Researcher: The target is a UPF0033 domain-containing protein from Bacteroidales: MITVDTCGTTAYSPLIPAIKAICEAPFGETLEIIMNHADAFQDLKEYLSEQSIGFREIYDGEQMTLQFTINEKF

The starting binder is a nanobody, numbered sequentially along its chain: EVQLVESGGGLVQPGGSLRLSCAASGFTISSHTMSWVRQAPGKGLEWIGRITKSGTLRYNPSLQSLVTISRDNSKNTLYLQMNSLRAEDTATYYCARGFFYFLPDTYWGQGTTVTVSS

Here is the predicted structure of the unmutated complex.
């Protein structure tokens, strides 16, 4: 499982490191994306849904986590 | 060949309204998520919003009250309605095919320039 913590991201958007990890992950890899921005989290959920990727949502205070598996690379 | 051609830009007075069009060819617009993005002179790209395949709309929260995205599937055309325009809205406006504009598989139009000046 690859864990991507975007909570320390300051430059452009927490979505950039999240999407980079998704694009680079090997087929069959499980990812965990940790975010603390609700708008970015919602955008990522909509993106995964459009890609037909199922995910688990985990909420812990300000942290929001998506867990999912890469079924087929792009 | 995929093409996106924006039109409707020009000079507009502050407080004015403008509707931009993006004519798509080489694909069916309703089969893809479509986005609007702008770039002010000397600035980076600023995402405006998107309309998904299913028709779900998302907007940049800072622009949400000023813009409306729509599409006409019979004309294969994407629209951006802008209201209450200000000088800071002066930019080149691009339509793009893609969920996130920064992805490498995004198709871009050539852009249409909007100038807001009194």
């Amino acid at each position: 499982m690859i864990t991507v913590d975007t909570c320390g991201t300051t430059a452009y958007s927490p979505l950039i490191p999240a999407i980079k990890a998704i694009c680079e992950a090997p087929f069959g890899e499980t990812l965990e994306i940790i975010m603390n921005h609700a708008d970015a989290f919602q955008d990522l959920k909509e993106y995964l849904s459009e890609q037909s990727i199922g995910f688990r949502e985990i909420y812990d205070g300000e942290q929001m986590t998506l867990q999912f598996t890469i079924n087929e690379k792009f | 060949e995929v093409q996106l051609v924006e039109s409707g830009g020009g000079l507009v007075q502050p407080g004015g309204s403008l509707r931009l069009s993006c004519a798509a060819s080489g694909f069916t617009i309703s089969s893809h998520t479509m986005s609007w993005v702008r770039q002010a002179p000397g600035k980076g790209l600023e995402w405006i919003g998107r309309i998904t395949k299913s028709g779900t709309l998302r907007y940049n929260p800072s622009l949400q009250s000023l813009v409306t995205i729509s599409r006409d599937n019979s004309k294969n055309t994407l629209y951006l309605q802008m209201n209450s325009l200000r000088a800071e809205d002066t930019a080149t406006y691009y339509c793009a095919r893609g969920f996130f504009y920064f992805l490498p598989d995004t198709y871009w139009g050539q852009g249409t320039t909007v100038t807001v000046s009194s």

Modeller: Every structure and effect here comes from comparing computed predictions, not from measurement.

Researcher: The first round puts tryptophan in place of Phe99 in the binder's CDR3 loop. The starting design has no reliable pose to show phenylalanine's contacts. Tell me whether predicted affinity is gained or lost.

Modeller: It is gained, and this becomes the parent for further swaps. Trp99 lies against target Asp43, Glu46, Tyr47 and Glu50, and hydrogen-bonds to Glu50. Its broad ring and NH donor probably anchor the loop on this helix.

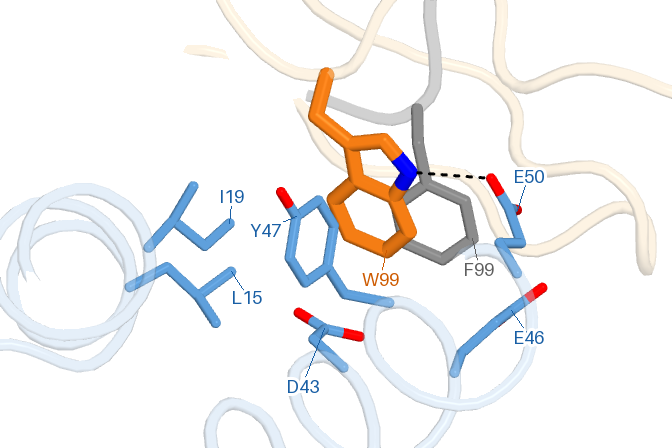
Tryptophan (orange) in place of binder Phe99 (gray), with target residues including Tyr47 and Glu50 in blue. These views use one predicted model apiece and draw its polar contacts as dashes; the text goes by what most predictions agree on, which may be fewer bonds.

Researcher: Binder Arg58, in CDR2, rests against target Asp43 and forms a salt bridge with it. Would methionine in place of Arg58 strengthen the grip?

Modeller: No, the predicted grip is far weaker, with no dependable pose. Methionine is long but neutral, so the lost charge may be responsible.

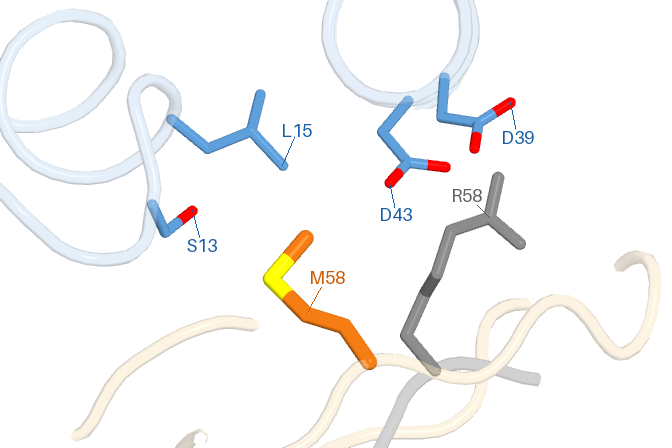
Methionine in place of binder Arg58, near target Asp39 and Asp43.

Researcher: Up, down or flat: binding with tyrosine in place of Arg58, at that same salt bridge?

Modeller: Sharply down in the prediction, again without a trustworthy pose. A hydroxyl apparently cannot substitute for the charge pair.

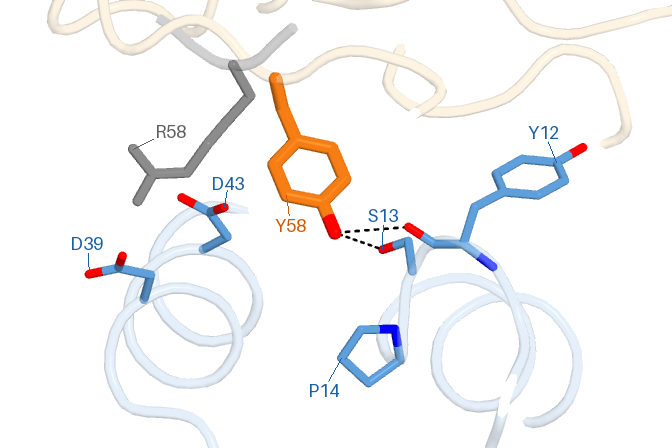
Tyrosine in place of binder Arg58, near target Tyr12, Asp39 and Asp43.

Researcher: Binder Arg50, also in CDR2, forms its own salt bridge to target Asp43. Would you expect serine in place of Arg50 to destabilise the complex?

Modeller: Yes, severe destabilisation is predicted, and the binder's placement becomes uncertain. Short, neutral serine cannot form that bridge, and binder Arg58 alone seems insufficient.

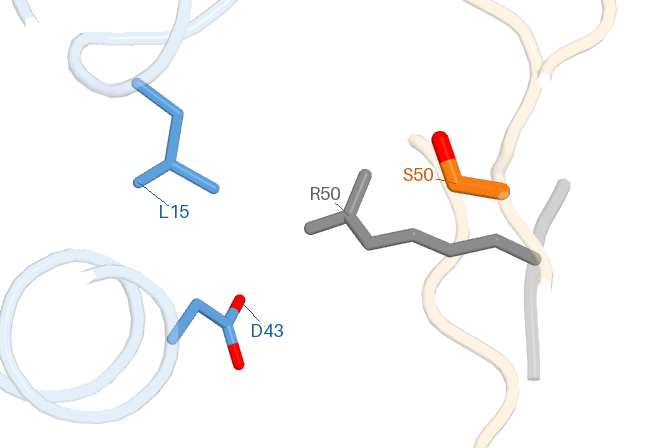
Serine in place of binder Arg50, near target Leu15 and Asp43.

Researcher: In CDR3, binder Phe100 sits against target Leu15, Ile16 and Ile19. Could valine in place of Phe100 cost some grip?

Modeller: Yes, the modelled grip loosens. Valine reaches only Ile19. Binder Trp99 picks up target Ile19 and binder Leu103 meets target Cys23, but that apparently fails to offset the poorer coverage of this hydrophobic patch.

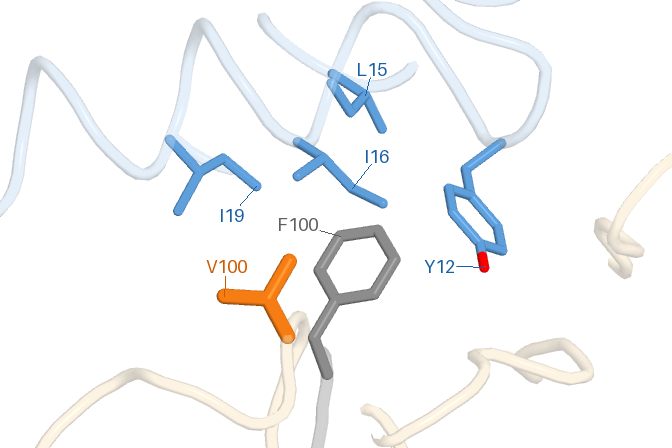
Valine in place of binder Phe100, near target Leu15, Ile16 and Ile19.

Researcher: What does tyrosine in place of Phe100, on the same patch, do to affinity?

Modeller: It raises predicted affinity, giving a new parent. Tyr100 keeps target Leu15, Ile16 and Ile19, while binder Leu103 and Pro104 gain contact with target Cys23. The hydroxyl has no evident partner, so the benefit may come from how the loop settles.

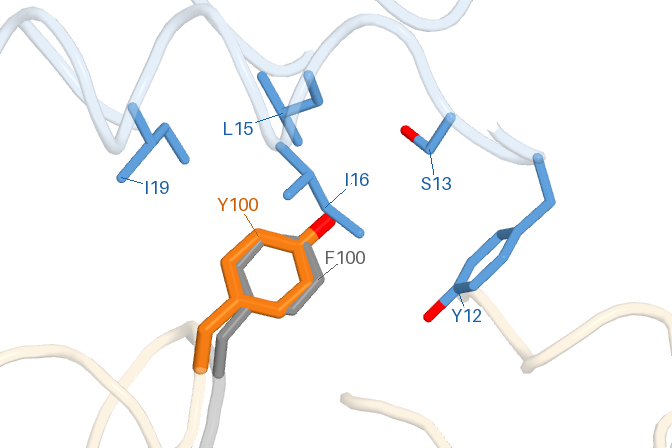
Tyrosine in place of binder Phe100, near target Leu15, Ile16 and Ile19.

Researcher: This round combines lysine in place of His32, in CDR1, with aspartate in place of Leu103, in CDR3. His32 makes no consistent contact, while Leu103 touches target Ile19 and Cys23. Tell me whether the variant gains or loses affinity.

Modeller: It gains predicted affinity, and both swaps enter the parent. Lys32 only grazes target Glu50, and Asp103 keeps Cys23. Binder Thr33 adds a backbone hydrogen bond to Glu50, and binder Trp99 and Phe102 gain target Ile19. Trp99 loses its packing against target Leu15 and Glu50, as does binder Arg58 against target Asp43. The loops may be better seated, but neither swap can be credited alone.

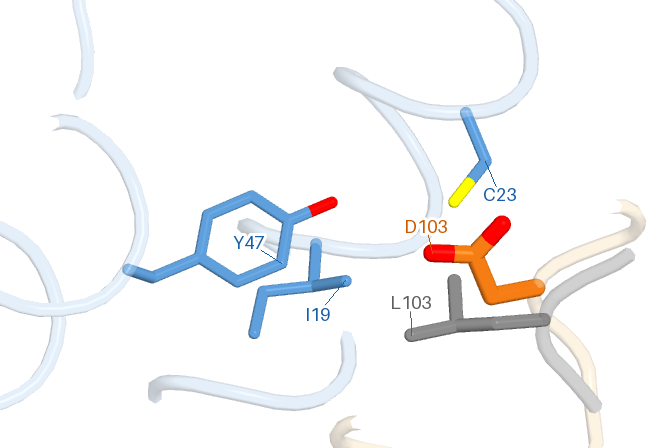
Aspartate in place of binder Leu103, near target Ile19, Cys23 and Tyr47.

Researcher: Binder Trp99 now touches target Ile19, Asp43, Glu46 and Tyr47 and hydrogen-bonds to Glu50. Would tyrosine in place of Trp99 strengthen binding?

Modeller: No, predicted binding weakens greatly. Tyrosine keeps only Ile19 and Tyr47, and binder Ser54 loses its backbone hydrogen bond to target Glu46. The smaller ring probably cannot span the site.

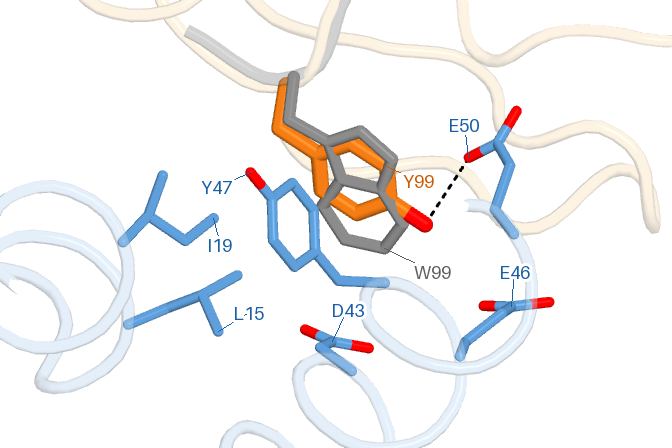
Tyrosine in place of binder Trp99, near target Ile19, Tyr47 and Glu50.

Researcher: Up, down or flat: binding with histidine in place of Trp99, starting from those same contacts?

Modeller: Far down, the prediction says, with no reliable pose. Histidine also offers a ring NH, which suggests that a donor is insufficient without tryptophan's reach and surface.

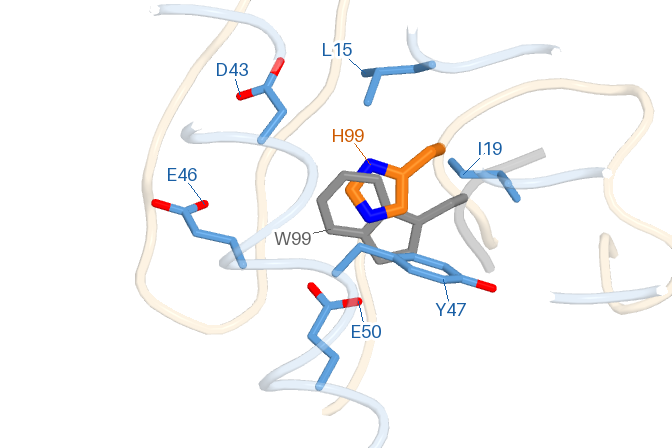
Histidine in place of binder Trp99, near target Glu46, Tyr47 and Glu50.

Researcher: Binder Tyr100 covers target Leu15, Ile16 and Ile19. Would you expect threonine in place of Tyr100 to destabilise the complex?

Modeller: Yes, the modelled complex is much less stable. Threonine retains only Ile19, binder Asn60 leaves target Tyr12, and binder Pro104 leaves target Cys23. Like valine, it seems too short for the patch.

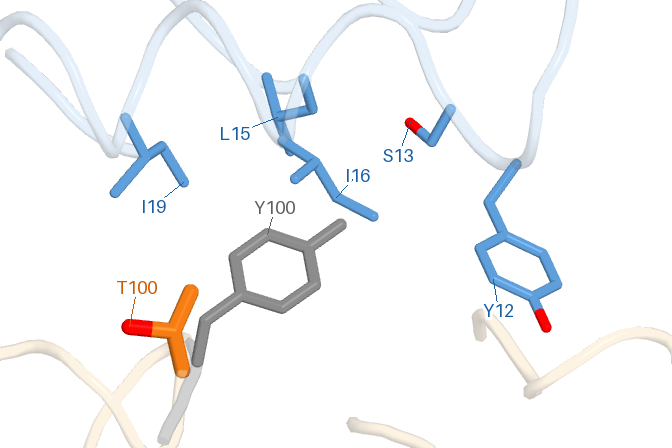
Threonine in place of binder Tyr100, near target Leu15, Ile16 and Ile19.

Researcher: Could restoring phenylalanine in place of Trp99, which spans the target from Ile19 to the acidic helix, cost some grip?

Modeller: Yes, the predicted grip loosens. Phenylalanine keeps target Ile19, Glu46 and Tyr47, but loses Asp43 and cannot hydrogen-bond to Glu50, which plausibly explains the drop.

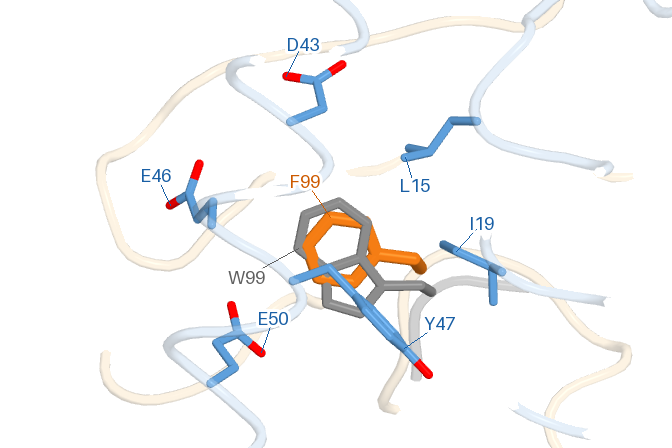
Phenylalanine in place of binder Trp99, near target Ile19, Glu46 and Tyr47.

Researcher: Binder Thr52, in CDR2, touches and hydrogen-bonds to target Glu46. What does histidine in place of Thr52 do to affinity?

Modeller: Nothing meaningful; predicted affinity holds steady, so the parent keeps threonine. Histidine preserves those contacts and adds target Asp43. Binder Trp99 regains packing against target Glu50, while binder Asn60 loses target Tyr12, so the changes may cancel.

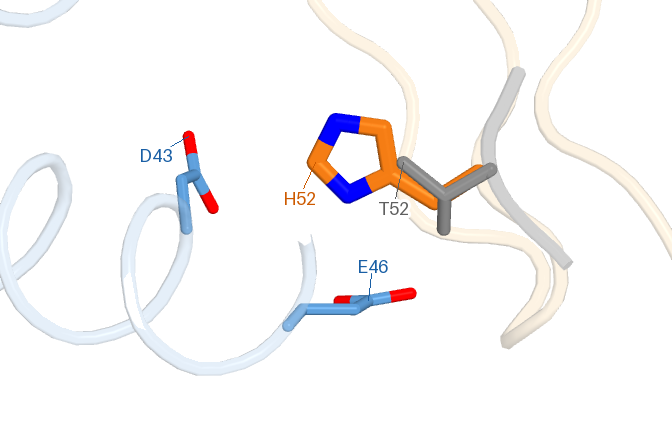
Histidine in place of binder Thr52, near target Asp43 and Glu46.

Researcher: In CDR3, binder Phe102 contacts target Ile16, Ile19 and Lys20, and binder Asp103 contacts target Cys23. Tell me whether arginine in place of Phe102, with tyrosine in place of Asp103, gains or loses affinity.

Modeller: It loses a great deal of predicted affinity, and no clear pose emerges. Arginine may suit neither the greasy isoleucines nor the positive Lys20, but either swap could be responsible.

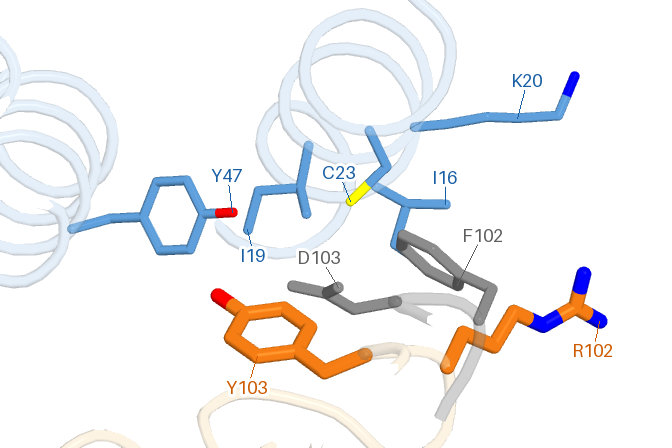
Arginine in place of binder Phe102 and tyrosine in place of binder Asp103, near target Ile16, Lys20 and Cys23.

Researcher: Binder Arg58 still forms its salt bridge to target Asp43. Would histidine in place of Arg58 strengthen the grip?

Modeller: No, the computed grip is much weaker. Histidine touches and hydrogen-bonds to Asp43, but the salt bridge goes, along with that of binder Arg50. A mostly neutral ring seems a poor partner for this acid.

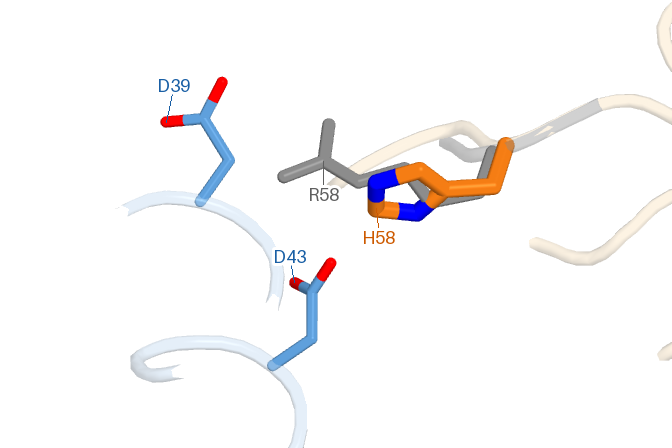
Histidine in place of binder Arg58, near target Asp39 and Asp43.

Researcher: Up, down or flat: binding with arginine in place of Thr52, the hydrogen-bond partner of target Glu46?

Modeller: Predicted binding is steeply down. Arginine forms salt bridges to target Asp43 and Glu46, and binder Lys53 and Trp99 settle against target Glu50. However, binder Ser54 loses its hydrogen bonds to Glu46, and binder Thr33 its backbone bond to Glu50. The long side chain probably disrupts a network worth more than the new bridges.

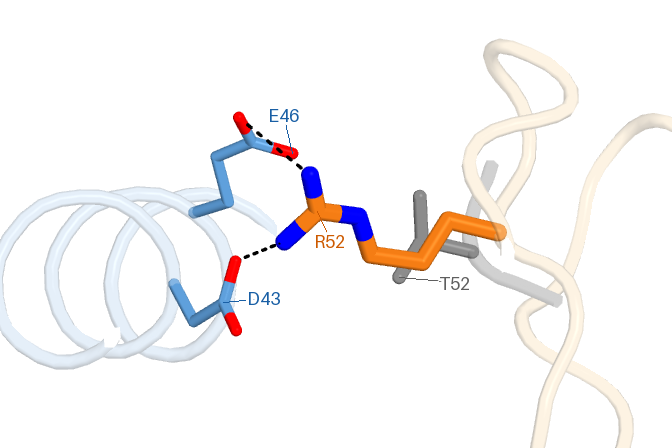
Arginine in place of binder Thr52, near target Asp43 and Glu46.

Researcher: Would you expect tryptophan in place of Tyr100, over target Leu15, Ile16 and Ile19, to destabilise the complex?

Modeller: Yes, predicted stability falls heavily. Tryptophan keeps those contacts and adds target Tyr12 and Ser13, while binder Asn60 loses Tyr12. Crowding is possible, but the contacts do not explain so large a fall.

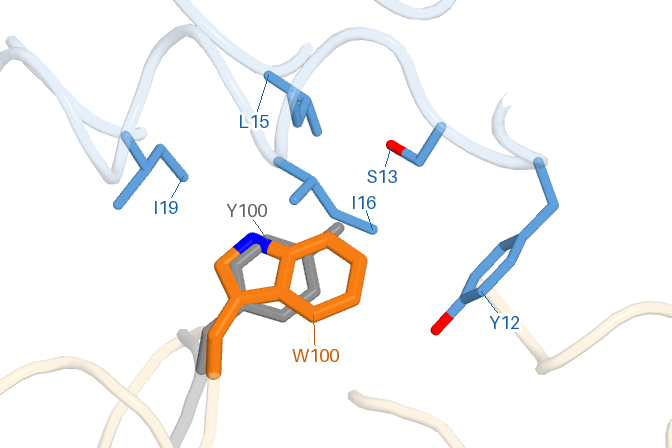
Tryptophan in place of binder Tyr100, near target Tyr12, Ser13 and Ile16.

Researcher: Binder Tyr101, in CDR3, has no lasting contact with the target. Could glutamate in place of Tyr101 cost some grip?

Modeller: No, the predicted grip tightens, and this becomes the parent. Glutamate makes no regular contact either, and binder Asn60 loses target Tyr12, so the contacts leave the gain unexplained.

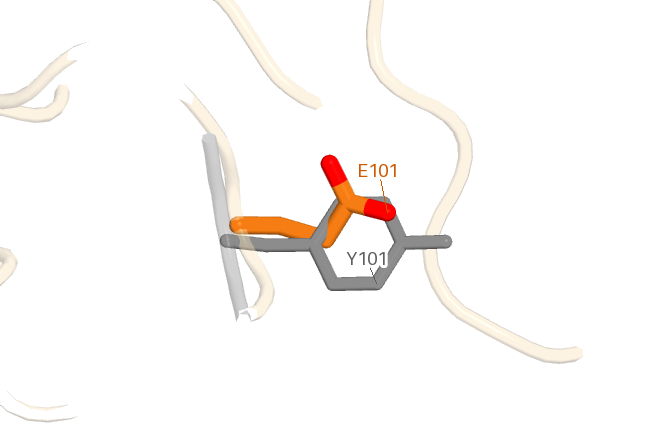
Glutamate in place of binder Tyr101, with no target residue near enough to show.

Researcher: Binder Thr33, in CDR1, has both backbone and side-chain hydrogen bonds to target Glu50. What does asparagine in place of Thr33 do to affinity?

Modeller: It greatly lowers predicted affinity. Only the backbone bond survives, suggesting that threonine's hydroxyl meets Glu50 in a way the longer amide cannot.

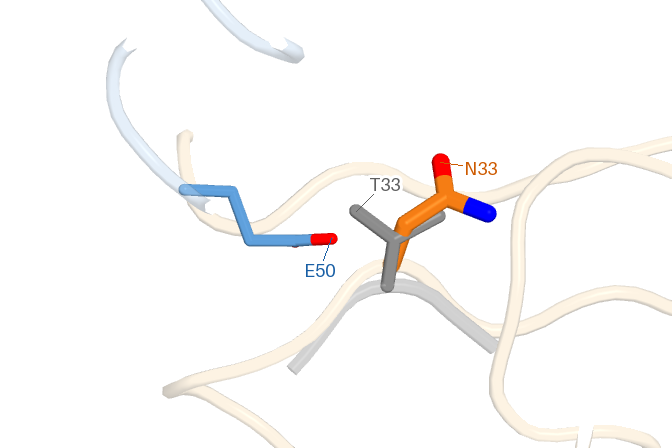
Asparagine in place of binder Thr33, near target Glu50.

Researcher: In this parent, binder Trp99 touches target Leu15, Ile19, Asp43, Glu46 and Tyr47 and hydrogen-bonds to Glu50. Tell me whether phenylalanine in place of Trp99 gains or loses affinity here.

Modeller: It loses predicted affinity, this time by a wide margin. Phenylalanine touches target Ile19, Tyr47 and Glu50 without the hydrogen bond. Binder Lys53 gains a backbone bond to target Glu46 and binder Arg58 meets target Asp39, apparently too little to replace tryptophan's contribution.

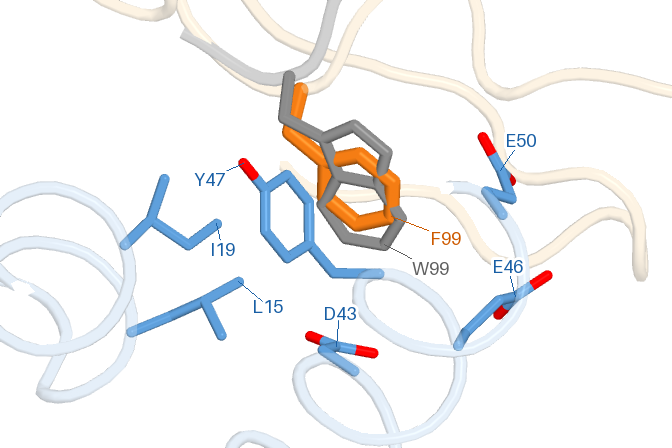
Phenylalanine in place of binder Trp99, near target Ile19, Tyr47 and Glu50.

Researcher: Which design comes out best overall?

Modeller: The parent carrying Lys32, Trp99, Tyr100, Glu101 and Asp103. It has a confidently modelled interface and is predicted to bind far better than the start: EVQLVESGGGLVQPGGSLRLSCAASGFTISSKTMSWVRQAPGKGLEWIGRITKSGTLRYNPSLQSLVTISRDNSKNTLYLQMNSLRAEDTATYYCARGWYEFDPDTYWGQGTTVTVSS

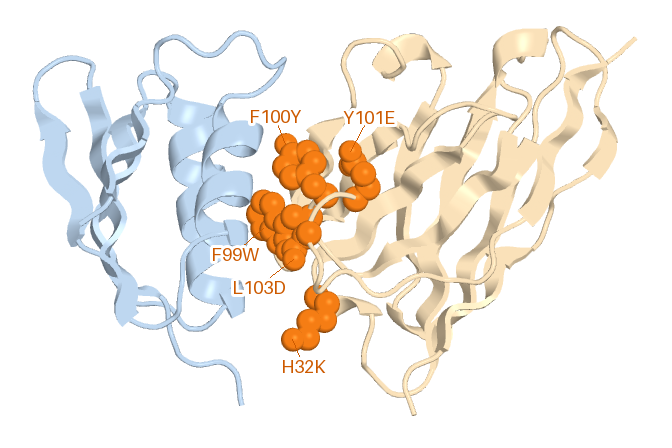
The final complex, with the target pale blue, the binder pale orange and the changed side chains as orange spheres.

Researcher: What does this target want from a binder?

Modeller: The predictions favor aromatic rings in CDR3 and well-placed polar groups around the target's acidic helix. Binder position 99 prefers tryptophan, which spans both contacted helices and hydrogen-bonds to target Glu50. Position 100 does best with tyrosine over target Leu15, Ile16 and Ile19. Binder Phe102 extends that hydrophobic cover, though no swap tests it alone.

On the acidic side, they favor binder Arg50 and Arg58 against target Asp43, binder Thr33 against target Glu50, and binder Thr52 and Ser54 against target Glu46, with histidine tolerated at 52. They argue against smaller rings at 99, short side chains or tryptophan at 100, and removing either arginine. They also disfavor an extra arginine at 52, where new salt bridges come at the cost of existing hydrogen bonds.